# Designing a nanobody against a SarA/SarZ/Rot-like protein

The surface this nanobody covers combines helices, strands and loops of a SarA/SarZ/Rot-like helix-turn-helix transcriptional regulator from Mammaliicoccus sciuri. All structures and binding outcomes here are computed, and none is measured.

Target sequence: MNLKQIKNYLDYMEKIEKEILKEFGIDLNDLKIILIISNNNNTISKVEAYKHSNLKVSAFNIHVKKLYKLGYIHKERDVVDERTLILSTNQKLVNKIEERFNLIKRL

Starting nanobody sequence: EVQLQASGGGLVQAGGSLRLSCAASRSIAGALGLGWYRQAPGKQRELVASIIGRRIIDYPDSVKGRFAISRDNAENTVYLQMNSLKPEDTAVYYCNTELSPRRNFWGQGTQVTVSS

The two are predicted to dock like this:
Amino acid sequence: MNLKQIKNYLDYMEKIEKEILKEFGIDLNDLKIILIISNNNNTISKVEAYKHSNLKVSAFNIHVKKLYKLGYIHKERDVVDERTLILSTNQKLVNKIEERFNLIKRL
Amino acid sequence: EVQLQASGGGLVQAGGSLRLSCAASRSIAGALGLGWYRQAPGKQRELVASIIGRRIIDYPDSVKGRFAISRDNAENTVYLQMNSLKPEDTAVYYCNTELSPRRNFWGQGTQVTVSS
């Protein structure tokens, strides 16, 4: 990968950041958490989501709280193990985000 | 478990307006999705309006610009404002909440009849 390719990725990521903030009110770390949940059939334990996030625990918790307040994720305790929190998201949200990315590609 | 009660239907002349309400038996603030659907006799149930979170709202082209969905988390209520009603909007209207991916709850319908 050369520096020209890296610059193109950085420019594309800036477009993504602007679009997801404008359309969804989220940043890249919020998106990362949504995608971690989505990639696990829209449901994953909070502990496993944290492990995949590569975030400090304080930052991860702030983003989870934000996403819950925005209505983009659901939180509930596991029926079997009440110490475990389960995070879930809506496939319709994921589809909407993907639609906006496809529009960015065409621009 | 969430119980949903839809109300506000009735008979209205073409060009008129109705506001539907859907009261939830418990908090809907954490629900992944909220929506309104309708079913006319002999037809499949179709989406009329959906809201994800506080800002992602969808309408099919048949109602876009005429219908507006909203939510009031303090009252645990979802609304559907229907303007410029047409006879084609005649149907039973159902509200829905998706609490989580496999937990969907449906209200009983409310009849909307639009006369020409």

Numbering runs sequentially along each chain, without an antibody scheme. Initially, CDR1 lies against target Ile73, His74 and Ser88 to Asn90. CDR2 covers target Phe24, Leu70, Tyr72, Lys92, Leu93 and Lys96, while CDR3 reaches target His74, Glu76 and Ser88.

Mutations are always in the binder. Each variant is built on and compared with the reference, the best design so far.

## 1. p.Ile52Pro/p.Gly53Leu

Problem: In CDR2, Ile52 packs against target Lys92 and Leu93, and Gly53 grazes target Leu70, Gly71 and Tyr72. What is the expected binding outcome of p.Ile52Pro/p.Gly53Leu?

Solution: Probably greatly diminished binding, so the reference stays. No reliable pose emerges. Proline may distort the loop and leucine may crowd the target, but this pairing cannot separate the two.

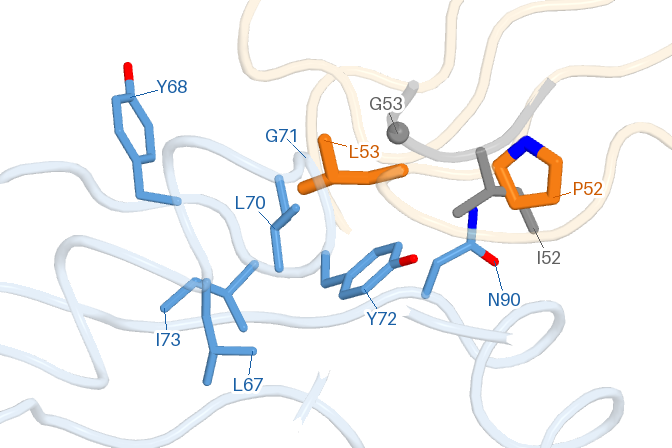
The p.Ile52Pro/p.Gly53Leu variant is overlaid on the earlier pose near target Leu70, Gly71 and Tyr72, with old side chains gray, new ones orange and target residues blue. Throughout, dashed lines are the polar contacts of just the one model drawn; the text counts only contacts that most of the models share.

## 2. p.Gly33Phe

Problem: Gly33 in CDR1 only brushes target Asn90. Classify p.Gly33Phe as affinity-enhancing, affinity-reducing or neutral in the prediction.

Solution: Strongly affinity-enhancing, as predicted, and it becomes the reference. Phe33 packs against target Lys92, probably covering the lysine's hydrocarbon stem. This apparently outweighs losing Gly30's backbone hydrogen bond to target His74 and Leu32's packing against target Ile73 and Ser88.

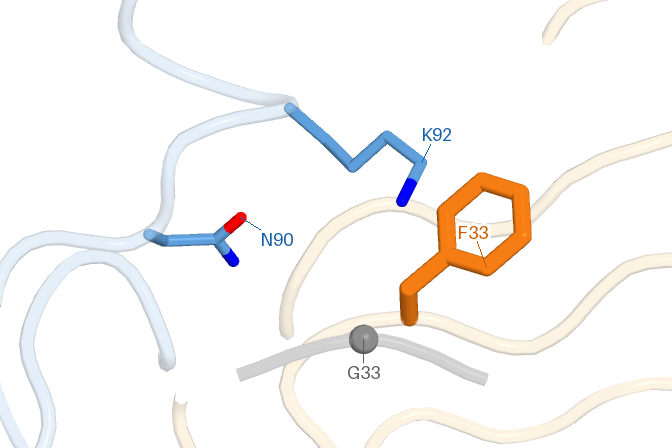
The p.Gly33Phe site is shown with target Asn90 and Lys92.

## 3. p.Leu32Met/p.Ile57Lys

Problem: Leu32 in CDR1 contacts target His74 and Asn90, its backbone hydrogen-bonding to the latter. Ile57 in CDR2 has no steady partner. Does p.Leu32Met/p.Ile57Lys reduce predicted affinity?

Solution: No, predicted affinity stays about level, and the reference stands. Met32 keeps leucine's contacts and adds target Ile73, while Lys57 remains unengaged. One greasy side chain seems to substitute for another.

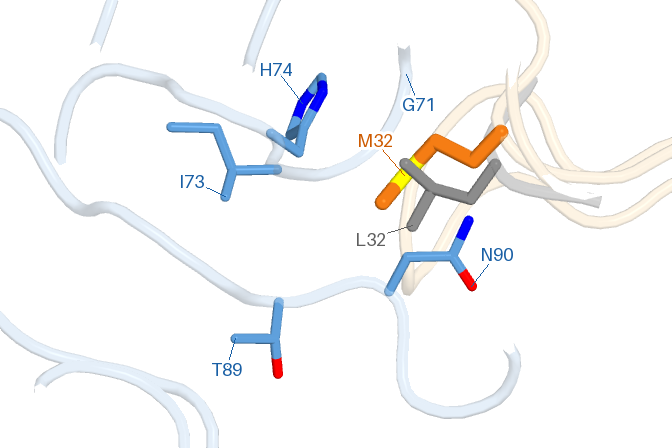
The p.Leu32Met site is shown with target Ile73, His74 and Asn90.

## 4. p.Ile56Phe/p.Ser100Ala

Problem: Ile56 in CDR2 rests on target Phe24 and Tyr72, and Ser100 in CDR3 on target His74. Suppose p.Ile56Phe/p.Ser100Ala were present. Would the modelled binder be poorer?

Solution: No, it is predicted to be about as good, and the reference remains. Phe56 keeps target Phe24, trading Tyr72 for Glu23 and Lys96. Ala100 scarcely reaches target His74, and Pro101 leaves target Ser88. Gains and losses may cancel.

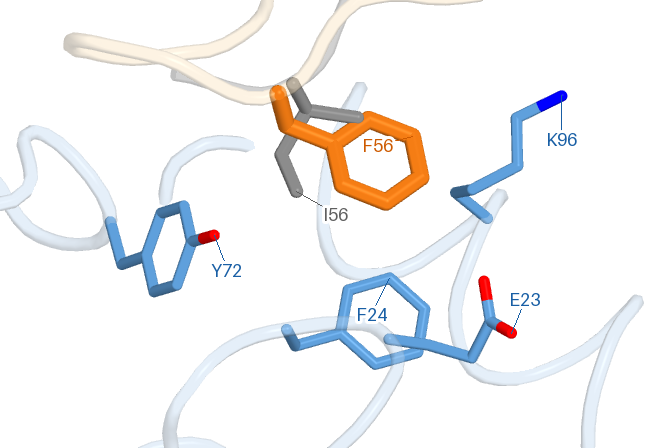
The p.Ile56Phe site is shown with target Glu23, Phe24, Tyr72 and Lys96.

## 5. p.Ile52Thr/p.Leu99His

Problem: Ile52 lies against target Lys92 and Leu93, while Leu99 in CDR3 skims target His74. Say whether p.Ile52Thr/p.Leu99His raises predicted binding.

Solution: It doesn't; predicted binding falls sharply, and the variant is dropped. Its pose is uncertain. Smaller, polar threonine may cover target Leu93 poorly, though His99 could also be responsible.

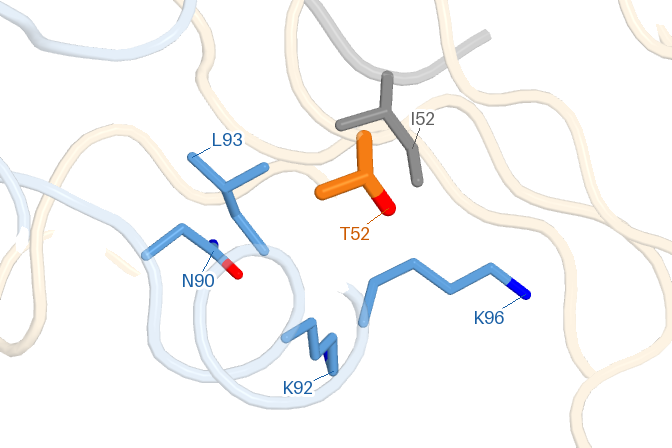
The p.Ile52Thr site is shown with target Lys92, Leu93 and Lys96.

## 6. p.Leu32Glu

Problem: Leu32 packs against target His74 and Asn90, with a backbone hydrogen bond to Asn90. True or false: p.Leu32Glu strengthens predicted binding.

Solution: False; predicted binding gets much weaker, so leucine stays. Glu32 touches both residues but loses the hydrogen bond. Partly burying a carboxylate without a salt bridge is probably costly.

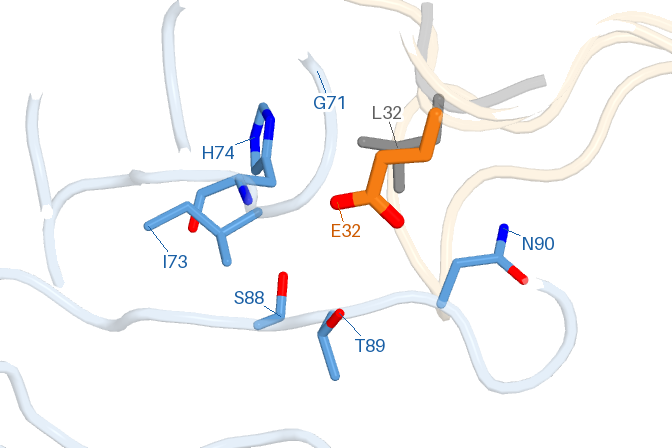
The p.Leu32Glu site is shown with target His74 and Asn90.

## 7. p.Phe33Glu

Problem: Phe33 lies against target Lys92. What is the expected binding outcome of p.Phe33Glu?

Solution: Probably diminished binding, so phenylalanine stays. Glu33 packs and forms a salt bridge with target Lys92, and hydrogen-bonds to target Asn90, but the pose shifts. CDR1 gains contacts, while Ile52 leaves target Leu93 and the backbone bonds from Leu32 to target Asn90 and Arg54 to target Leu70 disappear. Charge pairing seems a poor replacement for the ring.

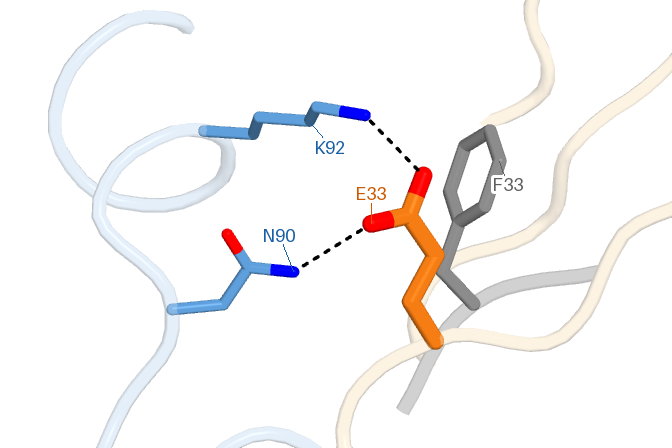
The p.Phe33Glu site is shown with target Asn90 and Lys92.

## 8. p.Gly30Asn/p.Ser100Gly

Problem: Gly30 in CDR1 has no steady partner, and Ser100 contacts target His74. Classify p.Gly30Asn/p.Ser100Gly as affinity-enhancing, affinity-reducing or neutral in the prediction.

Solution: Affinity-enhancing in the model, making this the reference. Asn30 reaches target Tyr68, while Gly100 hardly touches target His74. Leu32 gains target Gly71, Arg55 gains target Phe24, and Leu99's backbone hydrogen-bonds to target His74. Either the added contact or a more flexible CDR3 could be helping.

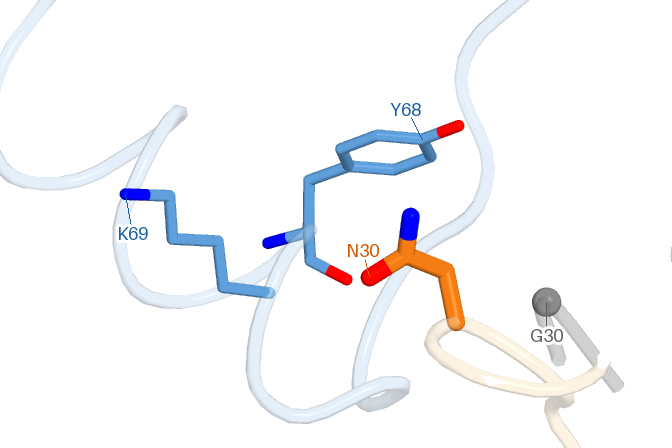
The p.Gly30Asn site is shown with target Tyr68 and Lys69.

## 9. p.Ile56Trp/p.Gly100Leu

Problem: Ile56 contacts target Phe24 and Tyr72, and Gly100 grazes target His74. Does p.Ile56Trp/p.Gly100Leu reduce predicted affinity?

Solution: Yes, predicted affinity drops steeply, and the reference stands. No dependable pose is found. Both mutations add bulk, and either might overfill its site.

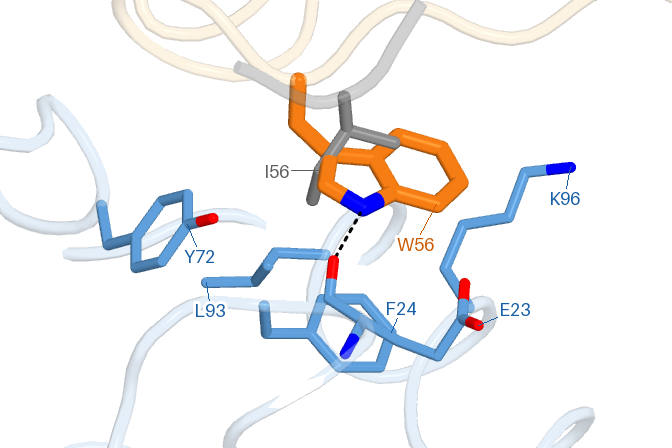
The p.Ile56Trp site is shown with target Phe24, Tyr72 and Lys96.

## 10. p.Asn30Gly/p.Arg55Val

Problem: Asn30 touches target Tyr68, and Arg55 in CDR2 lies on target Phe24. Suppose p.Asn30Gly/p.Arg55Val were present. Would the modelled binder be poorer?

Solution: Yes, it is predicted to be poorer, and is set aside. Gly30 has no steady contact, and Val55 meets target Tyr72 instead of Phe24. Leu32's packing against target Asn90 and Leu99's bond to target His74 also go. Either mutation could be responsible.

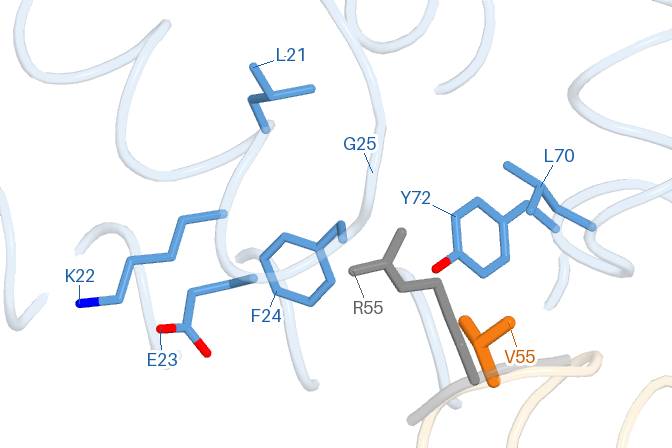
The p.Arg55Val site is shown with target Phe24 and Tyr72.

## 11. p.Gly53Leu

Problem: Gly53 lightly touches target Leu70, Gly71, Tyr72 and Asn90. Say whether p.Gly53Leu alone raises predicted binding.

Solution: It doesn't; it greatly lowers predicted binding, so glycine stays. The pose becomes unreliable, suggesting that the loop runs too close to the target to fit leucine. This mutation alone could account for variant 1.

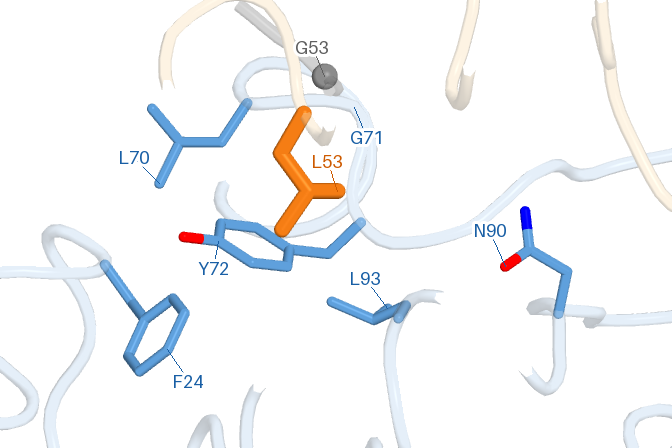
The p.Gly53Leu site is shown with target Leu70, Gly71, Tyr72 and Asn90.

## 12. p.Arg55Val

Problem: Arg55 packs against target Phe24. True or false: p.Arg55Val alone strengthens predicted binding.

Solution: False; predicted binding weakens, so arginine stays. Val55 again contacts target Tyr72 instead. Arginine's length and flat, charged tip probably suit the Phe24 ring better. Variant 10 therefore does not establish the value of Asn30.

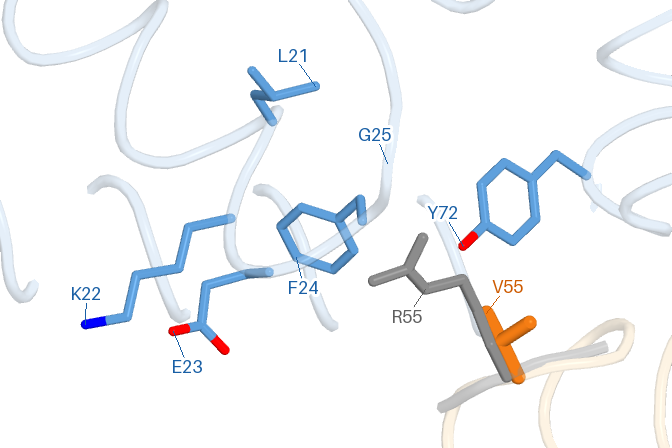
The p.Arg55Val site is shown with target Glu23, Phe24 and Tyr72.

## 13. p.Leu32Tyr/p.Gly53Ser

Problem: Leu32 contacts target Gly71, His74 and Asn90, while Gly53 skims target Leu70 to Tyr72 and Asn90. What is the expected binding outcome of p.Leu32Tyr/p.Gly53Ser?

Solution: Probably much diminished binding, so the reference remains. Tyr32 hydrogen-bonds to target Ser88 but loses the backbone bond to Asn90. Ser53 presses on target Tyr72, Arg54 loses its backbone bond to target Leu70, and Asn30 and Arg55 leave target Tyr68 and Phe24. Even serine may displace CDR2, although tyrosine could share the blame.

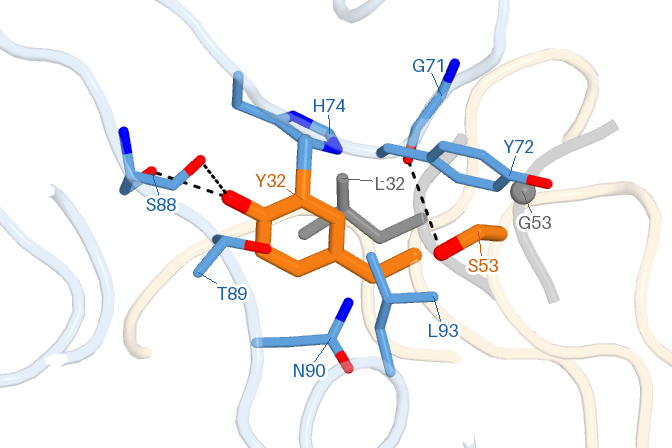
The p.Leu32Tyr/p.Gly53Ser sites are shown with target Tyr72, His74, Ser88 and Asn90.

## 14. p.Leu32Phe/p.Arg54Asp

Problem: Leu32 contacts target Gly71, His74 and Asn90. Arg54 in CDR2 packs against target Leu70 and hydrogen-bonds to the backbones of target Lys69 and Leu70. Classify p.Leu32Phe/p.Arg54Asp as affinity-enhancing, affinity-reducing or neutral in the prediction.

Solution: Predicted to be affinity-enhancing, and adopted as the reference. Phe32 keeps leucine's contacts, including the backbone bond, and adds target Ile73 and Thr89. Asp54 retains target Leu70 but loses Lys69, and Leu99's bond to target His74 disappears. Broader hydrophobic packing may help, as may an acidic residue near this lysine-rich surface; neither is tested alone.

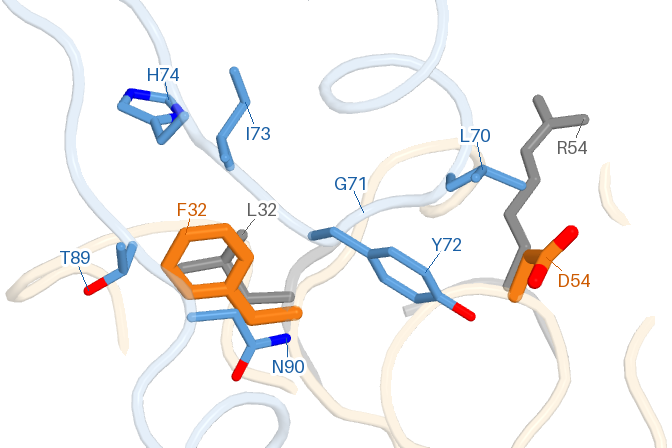
The p.Leu32Phe/p.Arg54Asp sites are shown with target Leu70, Ile73, His74, Thr89 and Asn90.

## 15. p.Ile56Pro/p.Leu99Phe

Problem: Ile56 rests on target Phe24, and Leu99 brushes target His74. Does p.Ile56Pro/p.Leu99Phe reduce predicted affinity?

Solution: Yes, predicted affinity falls heavily, and the variant is discarded. Pro56 still touches target Phe24, Phe99's backbone bonds to target His74, and Asp54 gains target Tyr72, while Ile52 loses target Lys96. These contacts hardly explain so large a drop; proline may strain CDR2.

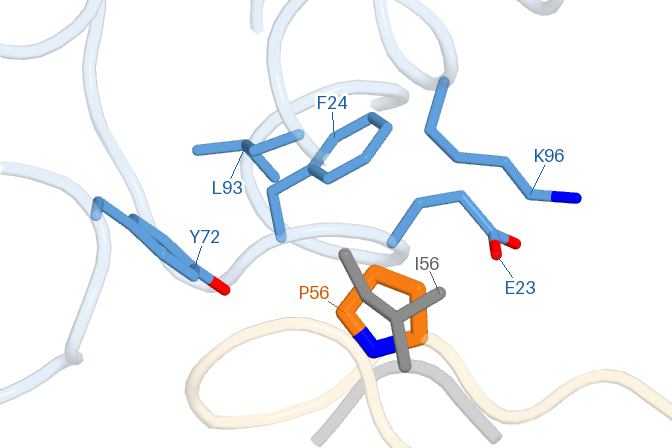
The p.Ile56Pro site is shown with target Phe24, Tyr72 and Lys96.

## 16. p.Phe32Met/p.Gly53Ile

Problem: Phe32 covers target Gly71, Ile73, His74, Thr89 and Asn90, while Gly53 grazes target Leu70 to Tyr72 and Asn90. Suppose p.Phe32Met/p.Gly53Ile were present. Would the modelled binder be poorer?

Solution: Yes, far poorer by prediction, so the reference holds. No trustworthy pose emerges. Since methionine is tolerated in variant 3, crowding by Ile53 is the likelier cause.

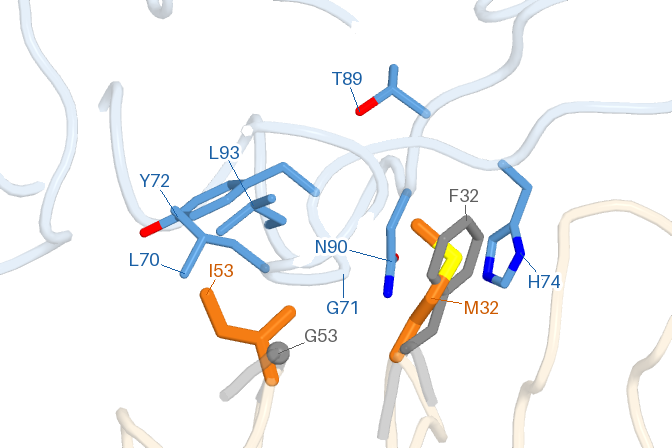
The p.Phe32Met/p.Gly53Ile sites are shown with target Gly71, Tyr72, His74 and Asn90.

## The best design

Variant 14 is the best overall, with a confidently modelled interface and far better predicted binding than the start. It carries p.Gly30Asn/p.Leu32Phe/p.Gly33Phe/p.Arg54Asp/p.Ser100Gly.

Final sequence: EVQLQASGGGLVQAGGSLRLSCAASRSIANAFFLGWYRQAPGKQRELVASIIGDRIIDYPDSVKGRFAISRDNAENTVYLQMNSLKPEDTAVYYCNTELGPRRNFWGQGTQVTVSS

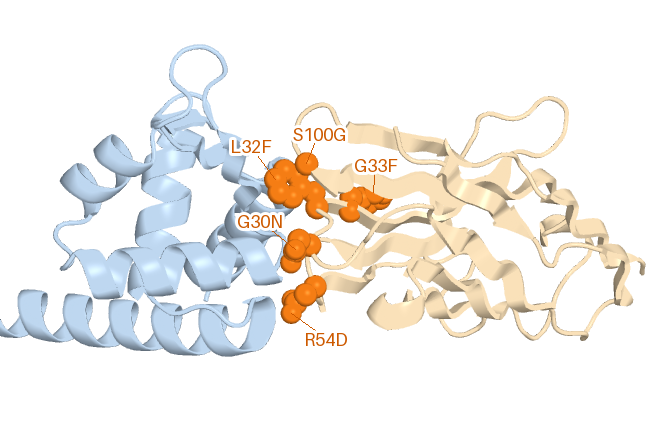
The final complex shows the target in pale blue, the binder in pale orange and side chains that differ from the start as orange spheres.

## What this target wants

In CDR1, the predictions favor a ring at binder position 33 against target Lys92, the only gain traced to a single mutation. Position 32 suits a hydrophobic residue that covers target His74 and keeps the backbone bond to Asn90. The best design has phenylalanine there, with Asn30 against target Tyr68.

In CDR2, they favor Gly53 for close approach and Arg55 against target Phe24. Hydrophobic Ile52 covers target Lys92, Leu93 and Lys96, isoleucine or phenylalanine at 56 meets target Phe24, and position 54 holds target Leu70 through a backbone bond. In CDR3, small residues are compatible with position 100, and Pro101 contacts target His74. Binder Asp58, Glu98 and Arg102 form salt bridges with target Lys96, Lys92 and Glu76, respectively, though no variant tests them.

The predictions argue against glutamate at 32 or 33, valine at 55 and enlarging Gly53. Proline or threonine at 52, proline or tryptophan at 56, histidine or phenylalanine at 99 and leucine at 100 are also suspect, but appear only in paired mutations.